Mutating an antibody Fv against a cystatin domain-containing protein from Mesangiospermae

Target sequence: MSRISHSTLLIFLSLLLLLRRSGGALAGGWQPIPDPTDKYVVEIAKFAVEEHNNKTNSQLKFGRVLKGDEQVVSGMNYRLFVEANHEGGLDEYVTVVYDKPWEKLRTLTSFDKVV

Starting Fv, numbered sequentially along each chain: VH: QVQLVQSGAEVKKPGSSVKVSCKASGGSLRRGPVSWVRQAPGQGLEWMGWIFPRFSKTNYAQKFQGRVIITADESSNTAYMELNSLKSEDTAVYYCAKDSDEFYYSSNNDNTDAFDIWGQGTMVTVSS VL: DIVLTQTPLSLPVSLGDQASISCRSSQSVVDSNGNTLLHWYLQKPGQSPKLLIYKVSNRFSGVPDRFSGSGSGTDFTLKISRVEAEDLGVYFCSQIGKQLRTTFGAGTKLELK

Structure prediction before any mutation:
């Protein structure tokens, strides 16, 4: 990478700020999902549980979405806190799913039990 | 139920622009997609493009590329279609349309993945 | 873009007739996930189009069972077993393809003889 001048960096940062103000999300942060019972959010969570079960030979039963965040990244990252039944007990998990609907792409990025 | 209500009819001169609005109630346009479809008098349906409002992502039919601008405002739950450099051939009814549910493309999904919700249409007449 | 060819463009009928409308695509409308997003709409005079059949053969809510859709690959058919007066209008097929780009057939006008 070539050196970047202070002027070039300031212009670049200013352009990034303008993109955020105009609704662009090039440097998007996590934003709370207003309604964790939203049908689409629930569908993402069900995908995460099913994909996790398939990859690990587990038998989790999806319960509900407790809360979550979304992040615009040329698609959407969802970070969901999900309650699921494991062997008769309810456990909490945090999962990240990447979703790009116009390409019909959905990928489980991570799925971890909350300790 | 989601309902789409469009702005009123417009009469425009050749070379001008038109911007049609499509306001949703009973549900959010936020996750999209919202499509625009037009129909010239006595003619068929012609898809113009879509927007996913949350992503500010658009896709336009090749015929309209460079003349159409589709936008949305999440705070007002409204999508817009702007068509520039109007010609008499642009005289048509303009519709907004969407899937009533969240957007899914899966064989295990009960969603229609079709335009099951349509606005009432907006007549745009381009004449001198 | 995928071209949908509907035949016939005009279909004169008597009430009670069976009607059959063909939609042929220029290429397969089955996507990489195995989905066939081939839909049928009815537009009555002065109204917006209304969804009739989705994903080839599924009737939308409130659509009578005299309507049926079938087909695969590039050839699709809408059938009406007994045409009623409320069925008159223009029928459109549509497909949703790559990048969710939509195309429509030219329409078939179902009208009284």
């Amino acid at each position: 990478m070539s050196r970047i001048s202070h002027s070039t960096l300031l212009i670049f940062l200013s352009l990034l700020l303008l993109l955020r103000r105009s609704g662009g999300a090039l440097a998007g942060g996590w934003q709370p999902i207003p309604d964790p019972t939203d049908k689409y959010v629930v569908e993402i969570a069900k995908f995460a549980v099913e994909e996790h079960n398939n990859k690990t030979n587990s038998q989790l039963k999806f319960g509900r979405v407790l809360k979550g965040d979304e992040q615009v990244v040329s698609g959407m990252n969802y970070r969901l806190f999900v309650e699921a039944n494991h062997e008769g007990g309810l456990d909490e998990y945090v999962t990240v799913v990447y979703d790009k609907p116009w390409e019909k792409l959905r990928t489980l990025t991570s799925f971890d039990k909350v300790v | 139920q989601v309902q789409l209500v469009q702005s009123g009819a417009e009469v425009k001169k050749p070379g001008s622009s038109v911007k049609v609005s499509c306001k949703a109630s009973g549900g959010s346009l936020r996750r999209g997609p919202v499509s625009w479809v037009r129909q010239a008098p006595g003619q068929g349906l012609e898809w113009m493009g879509w927007i996913f409002p949350r992503f500010s992502k658009t896709n336009y039919a090749q015929k309209f590329q460079g003349r159409v601008i589709i936008t949305a405002d999440e705070s007002s739950n409204t999508a817009y279609m702007e068509l520039n450099s109007l010609k008499s051939e642009d005289t048509a009814v303009y519709y907004c349309a969407k899937d009533s549910d969240e957007f899914y493309y899966s064989s295990n999904n009960d969603n229609t993945d079709a335009f099951d919700i349509w606005g009432q249409g907006t007549m745009v007449t381009v004449s001198s | 873009d995928i071209v949908l060819t509907q035949t016939p463009l005009s279909l004169p009928v008597s009430l009670g007739d069976q009607a059959s409308i063909s939609c042929r695509s220029s290429q397969s409308v089955v996507d990489s996930n195995g989905n066939t997003l081939l839909h049928w709409y009815l537009q009555k005079p002065g109204q917006s189009p209304k969804l009739l059949i989705y994903k080839v053969s599924n009737r939308f809510s409130g659509v009578p069972d005299r309507f049926s859709g079938s087909g695969s690959g590039t050839d699709f058919t809408l059938k009406i077993s007994r045409v009623e007066a409320e069925d008159l209008g223009v029928y459109f097929c549509s497909q949703i393809g790559k990048q969710l780009r939509t195309t429509f057939g030219a329409g078939t006008k179902l009208e009284l003889k």

All structures and binding effects here are computed predictions, not measurements.

Step 1. Heavy-chain Phe52 to Asn with Asp101 to Glu, and predicted binding to the target. Direction: none. The comparison is with the template, the best design so far, which at this point is the starting Fv. In CDR-H2, Phe52 packs against target Pro101 and Trp102, whereas the small, polar Asn only grazes Pro101. In CDR-H3, Asp101 forms a salt bridge with target Lys39, but Glu finds no lasting partner despite having the same charge. The pose shifts, and heavy-chain Arg54 trades target Glu70 for Asp38. This rearrangement may offset the losses. The template stays.

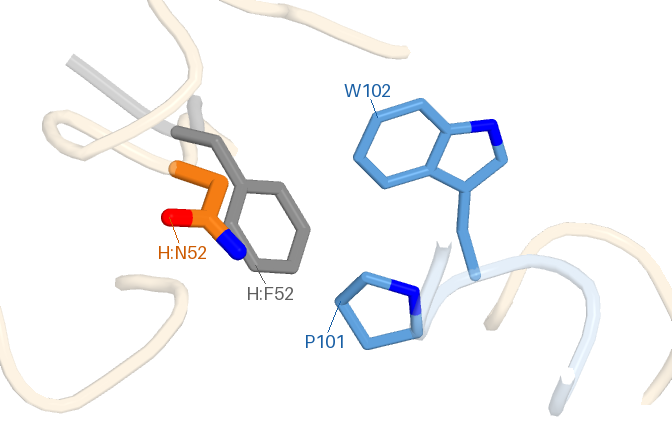
Heavy-chain Phe52 to Asn beside target Pro101 and Trp102, with the old side chain gray, the new one orange and target residues blue. Dashes in these pictures mark polar contacts in a single prediction; the text counts only contacts that most of the models share.

Step 2. Heavy-chain Phe52 to Leu with light-chain Asp31 to Glu is likely a wash for binding. Leu still offers target Trp102 a hydrophobic surface, though it gives up Pro101. In CDR-L1, Glu preserves the packing and salt bridge that Asp makes with target Lys104, so either acid seems to serve there. Heavy-chain Arg31 and Arg54 both let go of target Glu70, and Arg54 pairs with Asp38 instead. Neither mutation is kept.

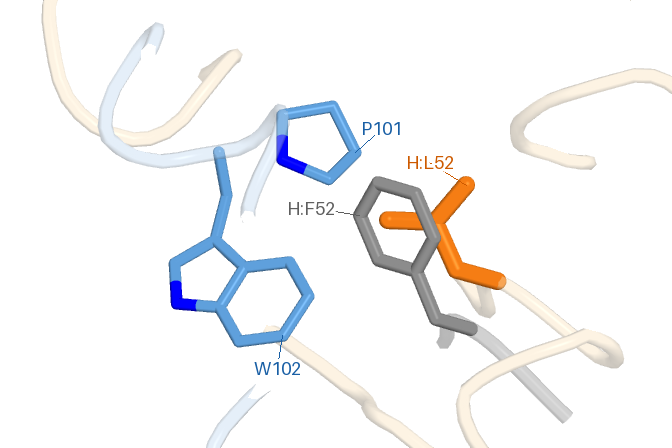
Heavy-chain Phe52 to Leu, with target Pro101 and Trp102.

Step 3. The heavy-chain Arg54 to Asn variant gets a predicted verdict of inconsequential. Arg54, in CDR-H2, forms a salt bridge with target Glu70 and lies against Met76. The shorter, neutral Asn merely brushes Val72 and Met76. Meanwhile heavy-chain Phe103 picks up packing on target Lys39, Tyr40 and Glu43, which may compensate. The template is unchanged.

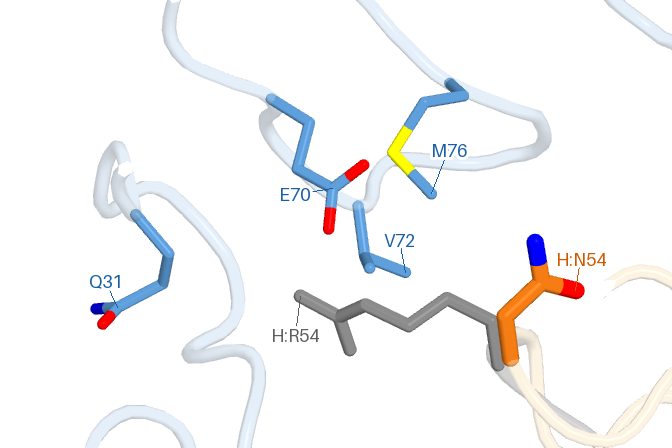
Heavy-chain Arg54 to Asn, with target Gln31, Glu70, Val72 and Met76.

Step 4. Heavy-chain Lys57 to Phe with Glu102 to Leu, and predicted binding. Direction: downward. In the template, Lys57 of CDR-H2 rests on target Trp102, while Glu102 of CDR-H3 packs on target Tyr40, close to the like charge of Asp38. Two hydrophobic replacements might seem suited to these aromatic neighbors, yet the variant yields no reliable model of the complex. There are no new contacts to explain the drop, and neither mutation can be singled out. Both are discarded.

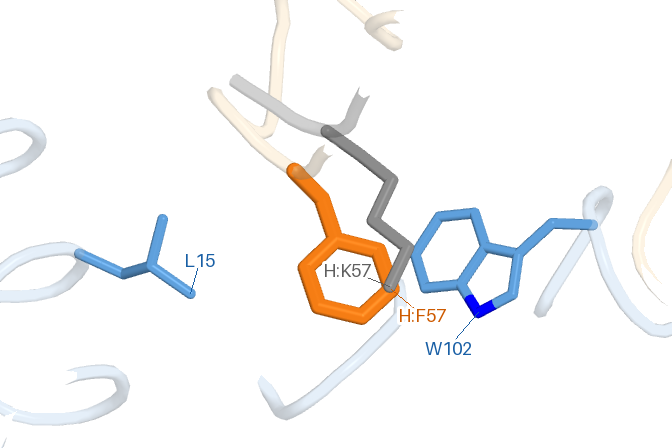
Heavy-chain Lys57 to Phe, with target Leu15 and Trp102.

Step 5. Heavy-chain Trp50 to Asn is likely a setback for binding. Trp50, in CDR-H2, is among the side chains gathered around target Trp102, along with heavy-chain Phe52, Phe55 and Lys57 and light-chain Leu100. With Asn in its place, the Fv has no dependable placement on the target. A small amide probably cannot replace the broad indole face, although Trp50 may also support the antibody's own loops. Trp50 stays.

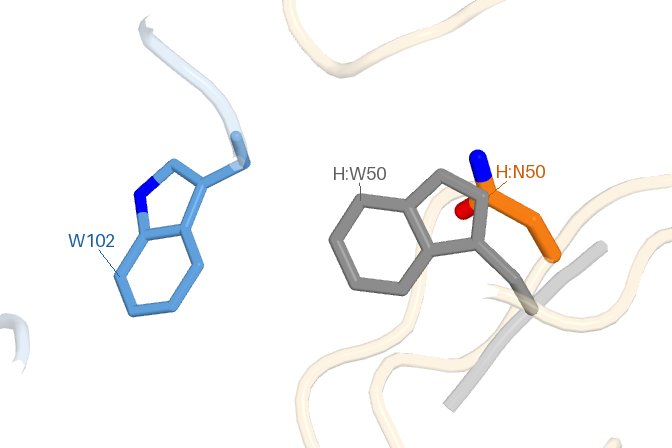
Heavy-chain Trp50 to Asn, with target Trp102.

Step 6. For heavy-chain Asp101 to Met with Tyr105 to Trp, the computed verdict is no real change. Both sit in CDR-H3. Met gives up the salt bridge to target Lys39 and makes no stable contact of its own. The larger Trp keeps the packing of Tyr105 on target Lys104 and extends it to Arg106. A loss and a gain may cancel here, or both may be minor. The template stands.

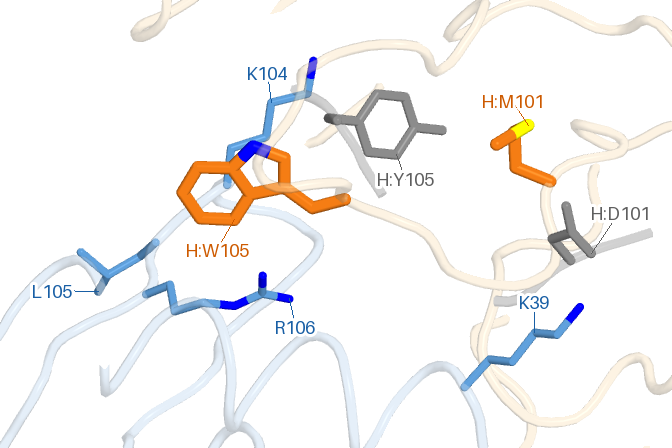
Heavy-chain Tyr105 to Trp and Asp101 to Met, with target Lys39, Lys104, Leu105 and Arg106.

Step 7. Heavy-chain Phe103 to Leu with Tyr104 to Glu, and expected binding. Direction: none. In the template these CDR-H3 rings face different patches, Phe103 on target Pro101 and Tyr104 on target Tyr40 and Glu43. The pose moves, Leu103 settles against Glu43, and Glu104 has no consistent contact. Losing both rings at no evident cost suggests that neither is an anchor in this template. The mutations are not carried forward.

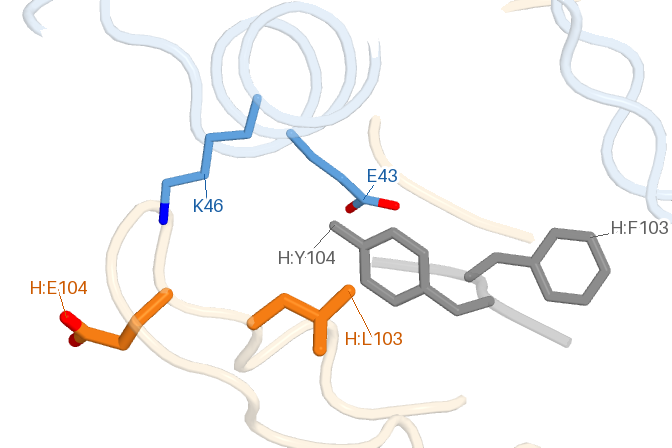
Heavy-chain Tyr104 to Glu and Phe103 to Leu, with target Glu43 and Lys46 and the old binder laid onto the new pose.

Step 8. Heavy-chain Arg31 to Val is likely neutral for binding. Arg31, in CDR-H1, looks important: it forms salt bridges with target Asp38 and Glu70, packs on Tyr40 and hydrogen bonds to Tyr78. The short Val holds none of these. The pose shifts, and heavy-chain Arg54 takes up the pairing with Asp38. Exposed salt bridges often yield little once the cost of shedding water is paid, which may be why Arg31 is so replaceable. The template is retained.

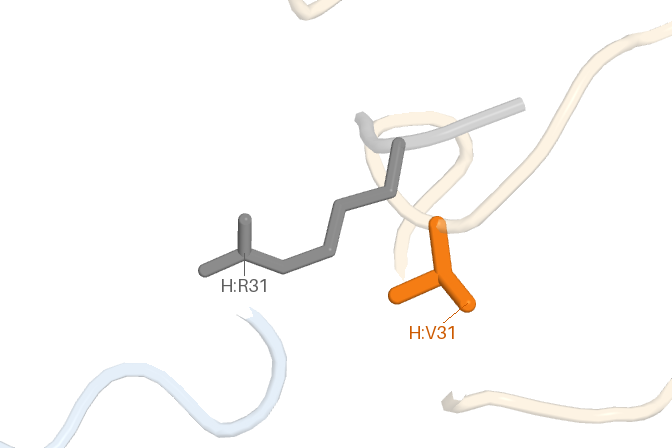
Heavy-chain Arg31 to Val, with the old binder laid onto the new pose and no target residue near enough to draw.

Step 9. The heavy-chain Arg31 to Tyr variant gets a predicted verdict of beneficial. Tyr gives up the salt bridges of Arg, but packs on target Asp38 and Tyr40 and hydrogen bonds to Asp38. Nearby, heavy-chain Phe103 gains packing on target Lys39 and Tyr40, and heavy-chain Glu102 forms a salt bridge with Lys39, while heavy-chain Arg30 loses target Glu70. Since Val brings no gain, removing the charge does not seem sufficient. The benefit more plausibly comes from a ring that reaches the surface and carries a polar tip. This variant becomes the template.

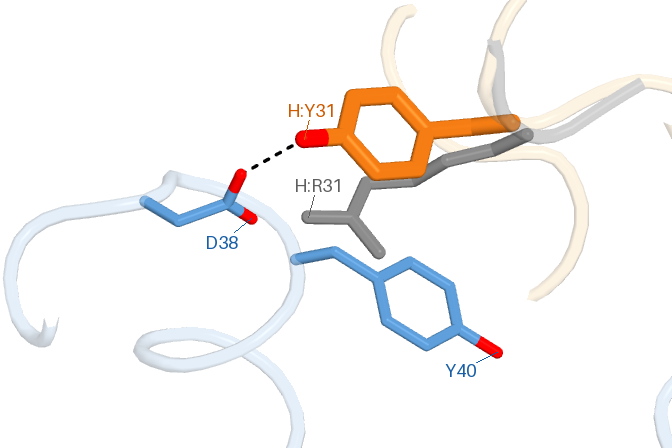
Heavy-chain Arg31 to Tyr, with target Asp38 and Tyr40.

Step 10. Heavy-chain Lys57 to Arg, and predicted binding against the Tyr31 template. Direction: none. Arg lies on target Trp102 just as Lys does, and no other contact changes. Both are long and positively charged, so they probably suit the indole ring about equally. Lys57 stays.

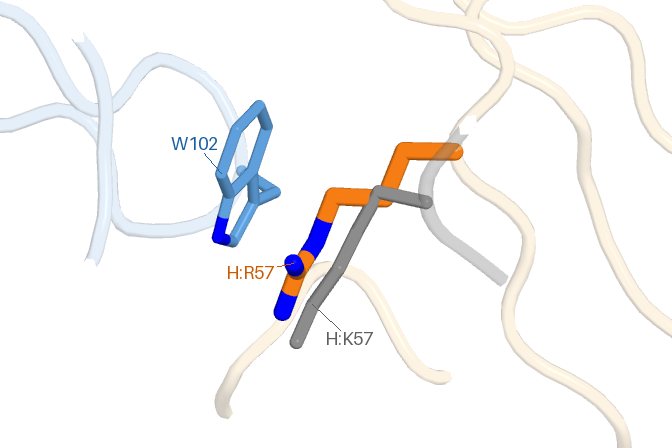
Heavy-chain Lys57 to Arg, with target Trp102.

Step 11. Heavy-chain Phe52 to Ile with light-chain Ser32 to Glu is likely a setback for binding. Ile keeps target Trp102 but loses Pro101. In CDR-L1, Ser32 lightly touches target Glu103 and Lys104, and Glu holds neither. Light-chain Gln99 gains a hydrogen bond to target Glu103, evidently not enough to compensate. The lost packing or the added acid near Glu103 could be responsible, and this pair cannot separate them. Both are dropped.

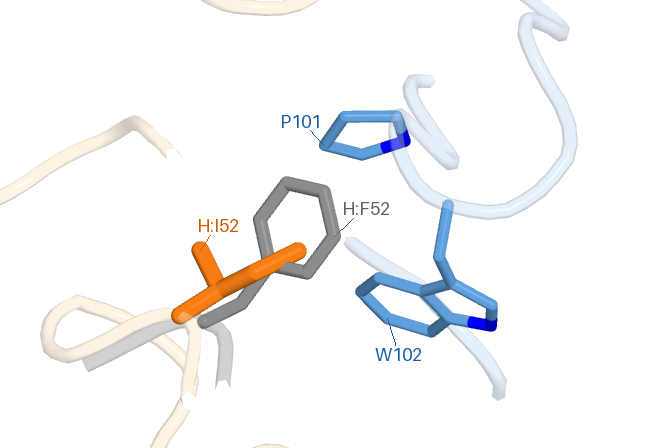
Heavy-chain Phe52 to Ile, with target Pro101 and Trp102.

Step 12. For heavy-chain Phe52 to Asp, the computed verdict is strongly detrimental. Asp loses both target Pro101 and Trp102, and the salt bridge from heavy-chain Arg54 to target Glu70 also disappears. A carboxylate is probably a poor fit in this nonpolar cluster. The similarly sized Asn is tolerated in step 1, so charge may be the difference, but that step has another template and a second mutation. Phe52 stays.

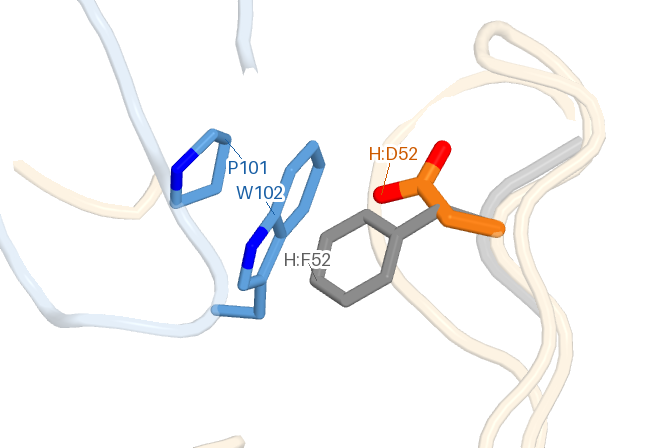
Heavy-chain Phe52 to Asp, with target Pro101 and Trp102.

Step 13. Heavy-chain Phe52 to Leu with light-chain Asp31 to Thr, and predicted binding. Direction: downward. Leu again holds target Trp102 without Pro101. Light-chain Asp31 only skims target Lys104 in this template, and Thr makes no steady contact. The same Leu shows no cost in step 2, where light-chain position 31 remains acidic. Either that acid matters, or the Tyr31 template depends more on the ring of Phe52. Neither mutation is kept.

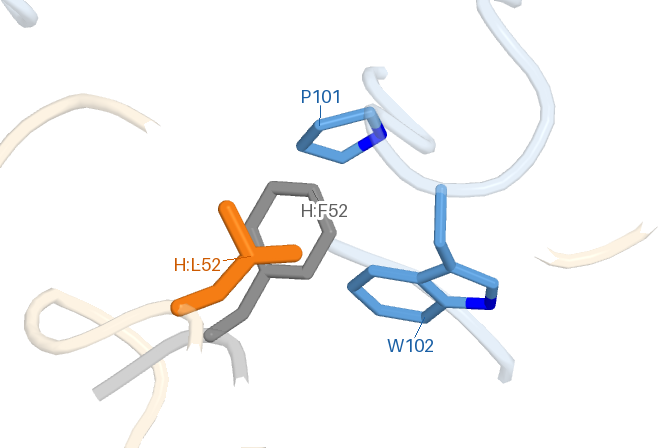
Heavy-chain Phe52 to Leu, with target Pro101 and Trp102.

Step 14. Heavy-chain Phe55 to Leu with Tyr105 to Phe is likely a large improvement in binding. In CDR-H2, Phe55 packs on target Met76, Pro101 and Trp102, and Leu exchanges Pro101 for Val72. In CDR-H3, Tyr105 packs on target Pro101, Lys104 and Arg106, with a backbone hydrogen bond to Arg106. Phe gives up Pro101 and that bond, and lies along Lys104, Leu105 and Arg106. Elsewhere, heavy-chain Arg30 regains target Glu70 and packs on Pro34, while heavy-chain Tyr31 adds target Val41 and loses its hydrogen bond to Asp38. Both new side chains reach aliphatic residues, which may let the Fv seat better, but the credit belongs to the pair. Both mutations are kept.

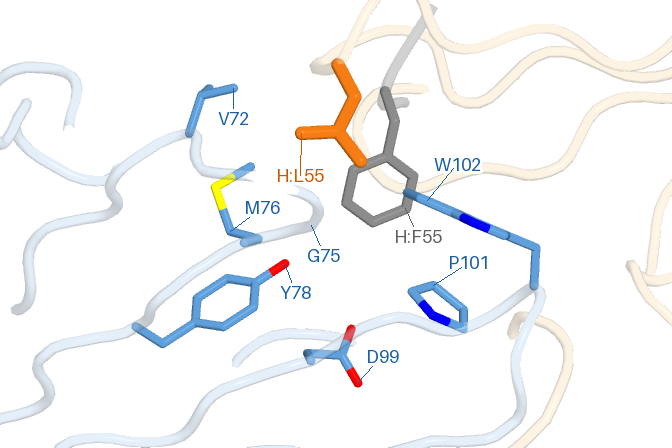
Heavy-chain Phe55 to Leu, with target Val72, Gly75, Met76, Tyr78, Asp99, Pro101 and Trp102.

The best design overall carries heavy-chain Arg31 to Tyr, Phe55 to Leu and Tyr105 to Phe. It has a confidently modelled interface and is predicted to bind far better than the starting Fv.

Final Fv: VH: QVQLVQSGAEVKKPGSSVKVSCKASGGSLRYGPVSWVRQAPGQGLEWMGWIFPRLSKTNYAQKFQGRVIITADESSNTAYMELNSLKSEDTAVYYCAKDSDEFYFSSNNDNTDAFDIWGQGTMVTVSS VL: DIVLTQTPLSLPVSLGDQASISCRSSQSVVDSNGNTLLHWYLQKPGQSPKLLIYKVSNRFSGVPDRFSGSGSGTDFTLKISRVEAEDLGVYFCSQIGKQLRTTFGAGTKLELK

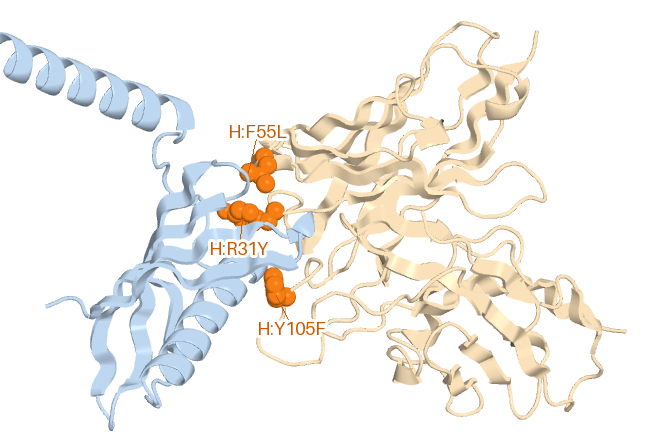
The whole final complex, with the target pale blue, the binder pale orange and the side chains that differ from the start as orange spheres.

The predictions favor a binder that surrounds target Trp102 with largely nonpolar surface. That means Trp at heavy-chain 50, Phe at 52 to cover target Pro101 as well, Lys or Arg at 57, and Leu at light-chain 100. They also favor Tyr at heavy-chain 31, which in the final model packs among target Asp38, Tyr40, Val41, Glu70 and Tyr78 and hydrogen bonds to Glu70. Heavy-chain Leu55 against target Val72 and Met76, and heavy-chain Phe105 along the Lys104 to Arg106 strand, are favored as a pair.

Salt bridges appear more negotiable. Those from heavy-chain Arg54 to target Glu70 and from heavy-chain Asp101 to target Lys39 can be lost from the starting Fv without a net predicted cost, though an acid at light-chain 31, facing target Lys104, seems prudent to keep. The predictions argue against Asp at heavy-chain 52, Asn at 50, and Phe57 combined with Leu102. Once heavy-chain Tyr31 is present, they also counsel caution about exchanging Phe52 for Leu or Ile.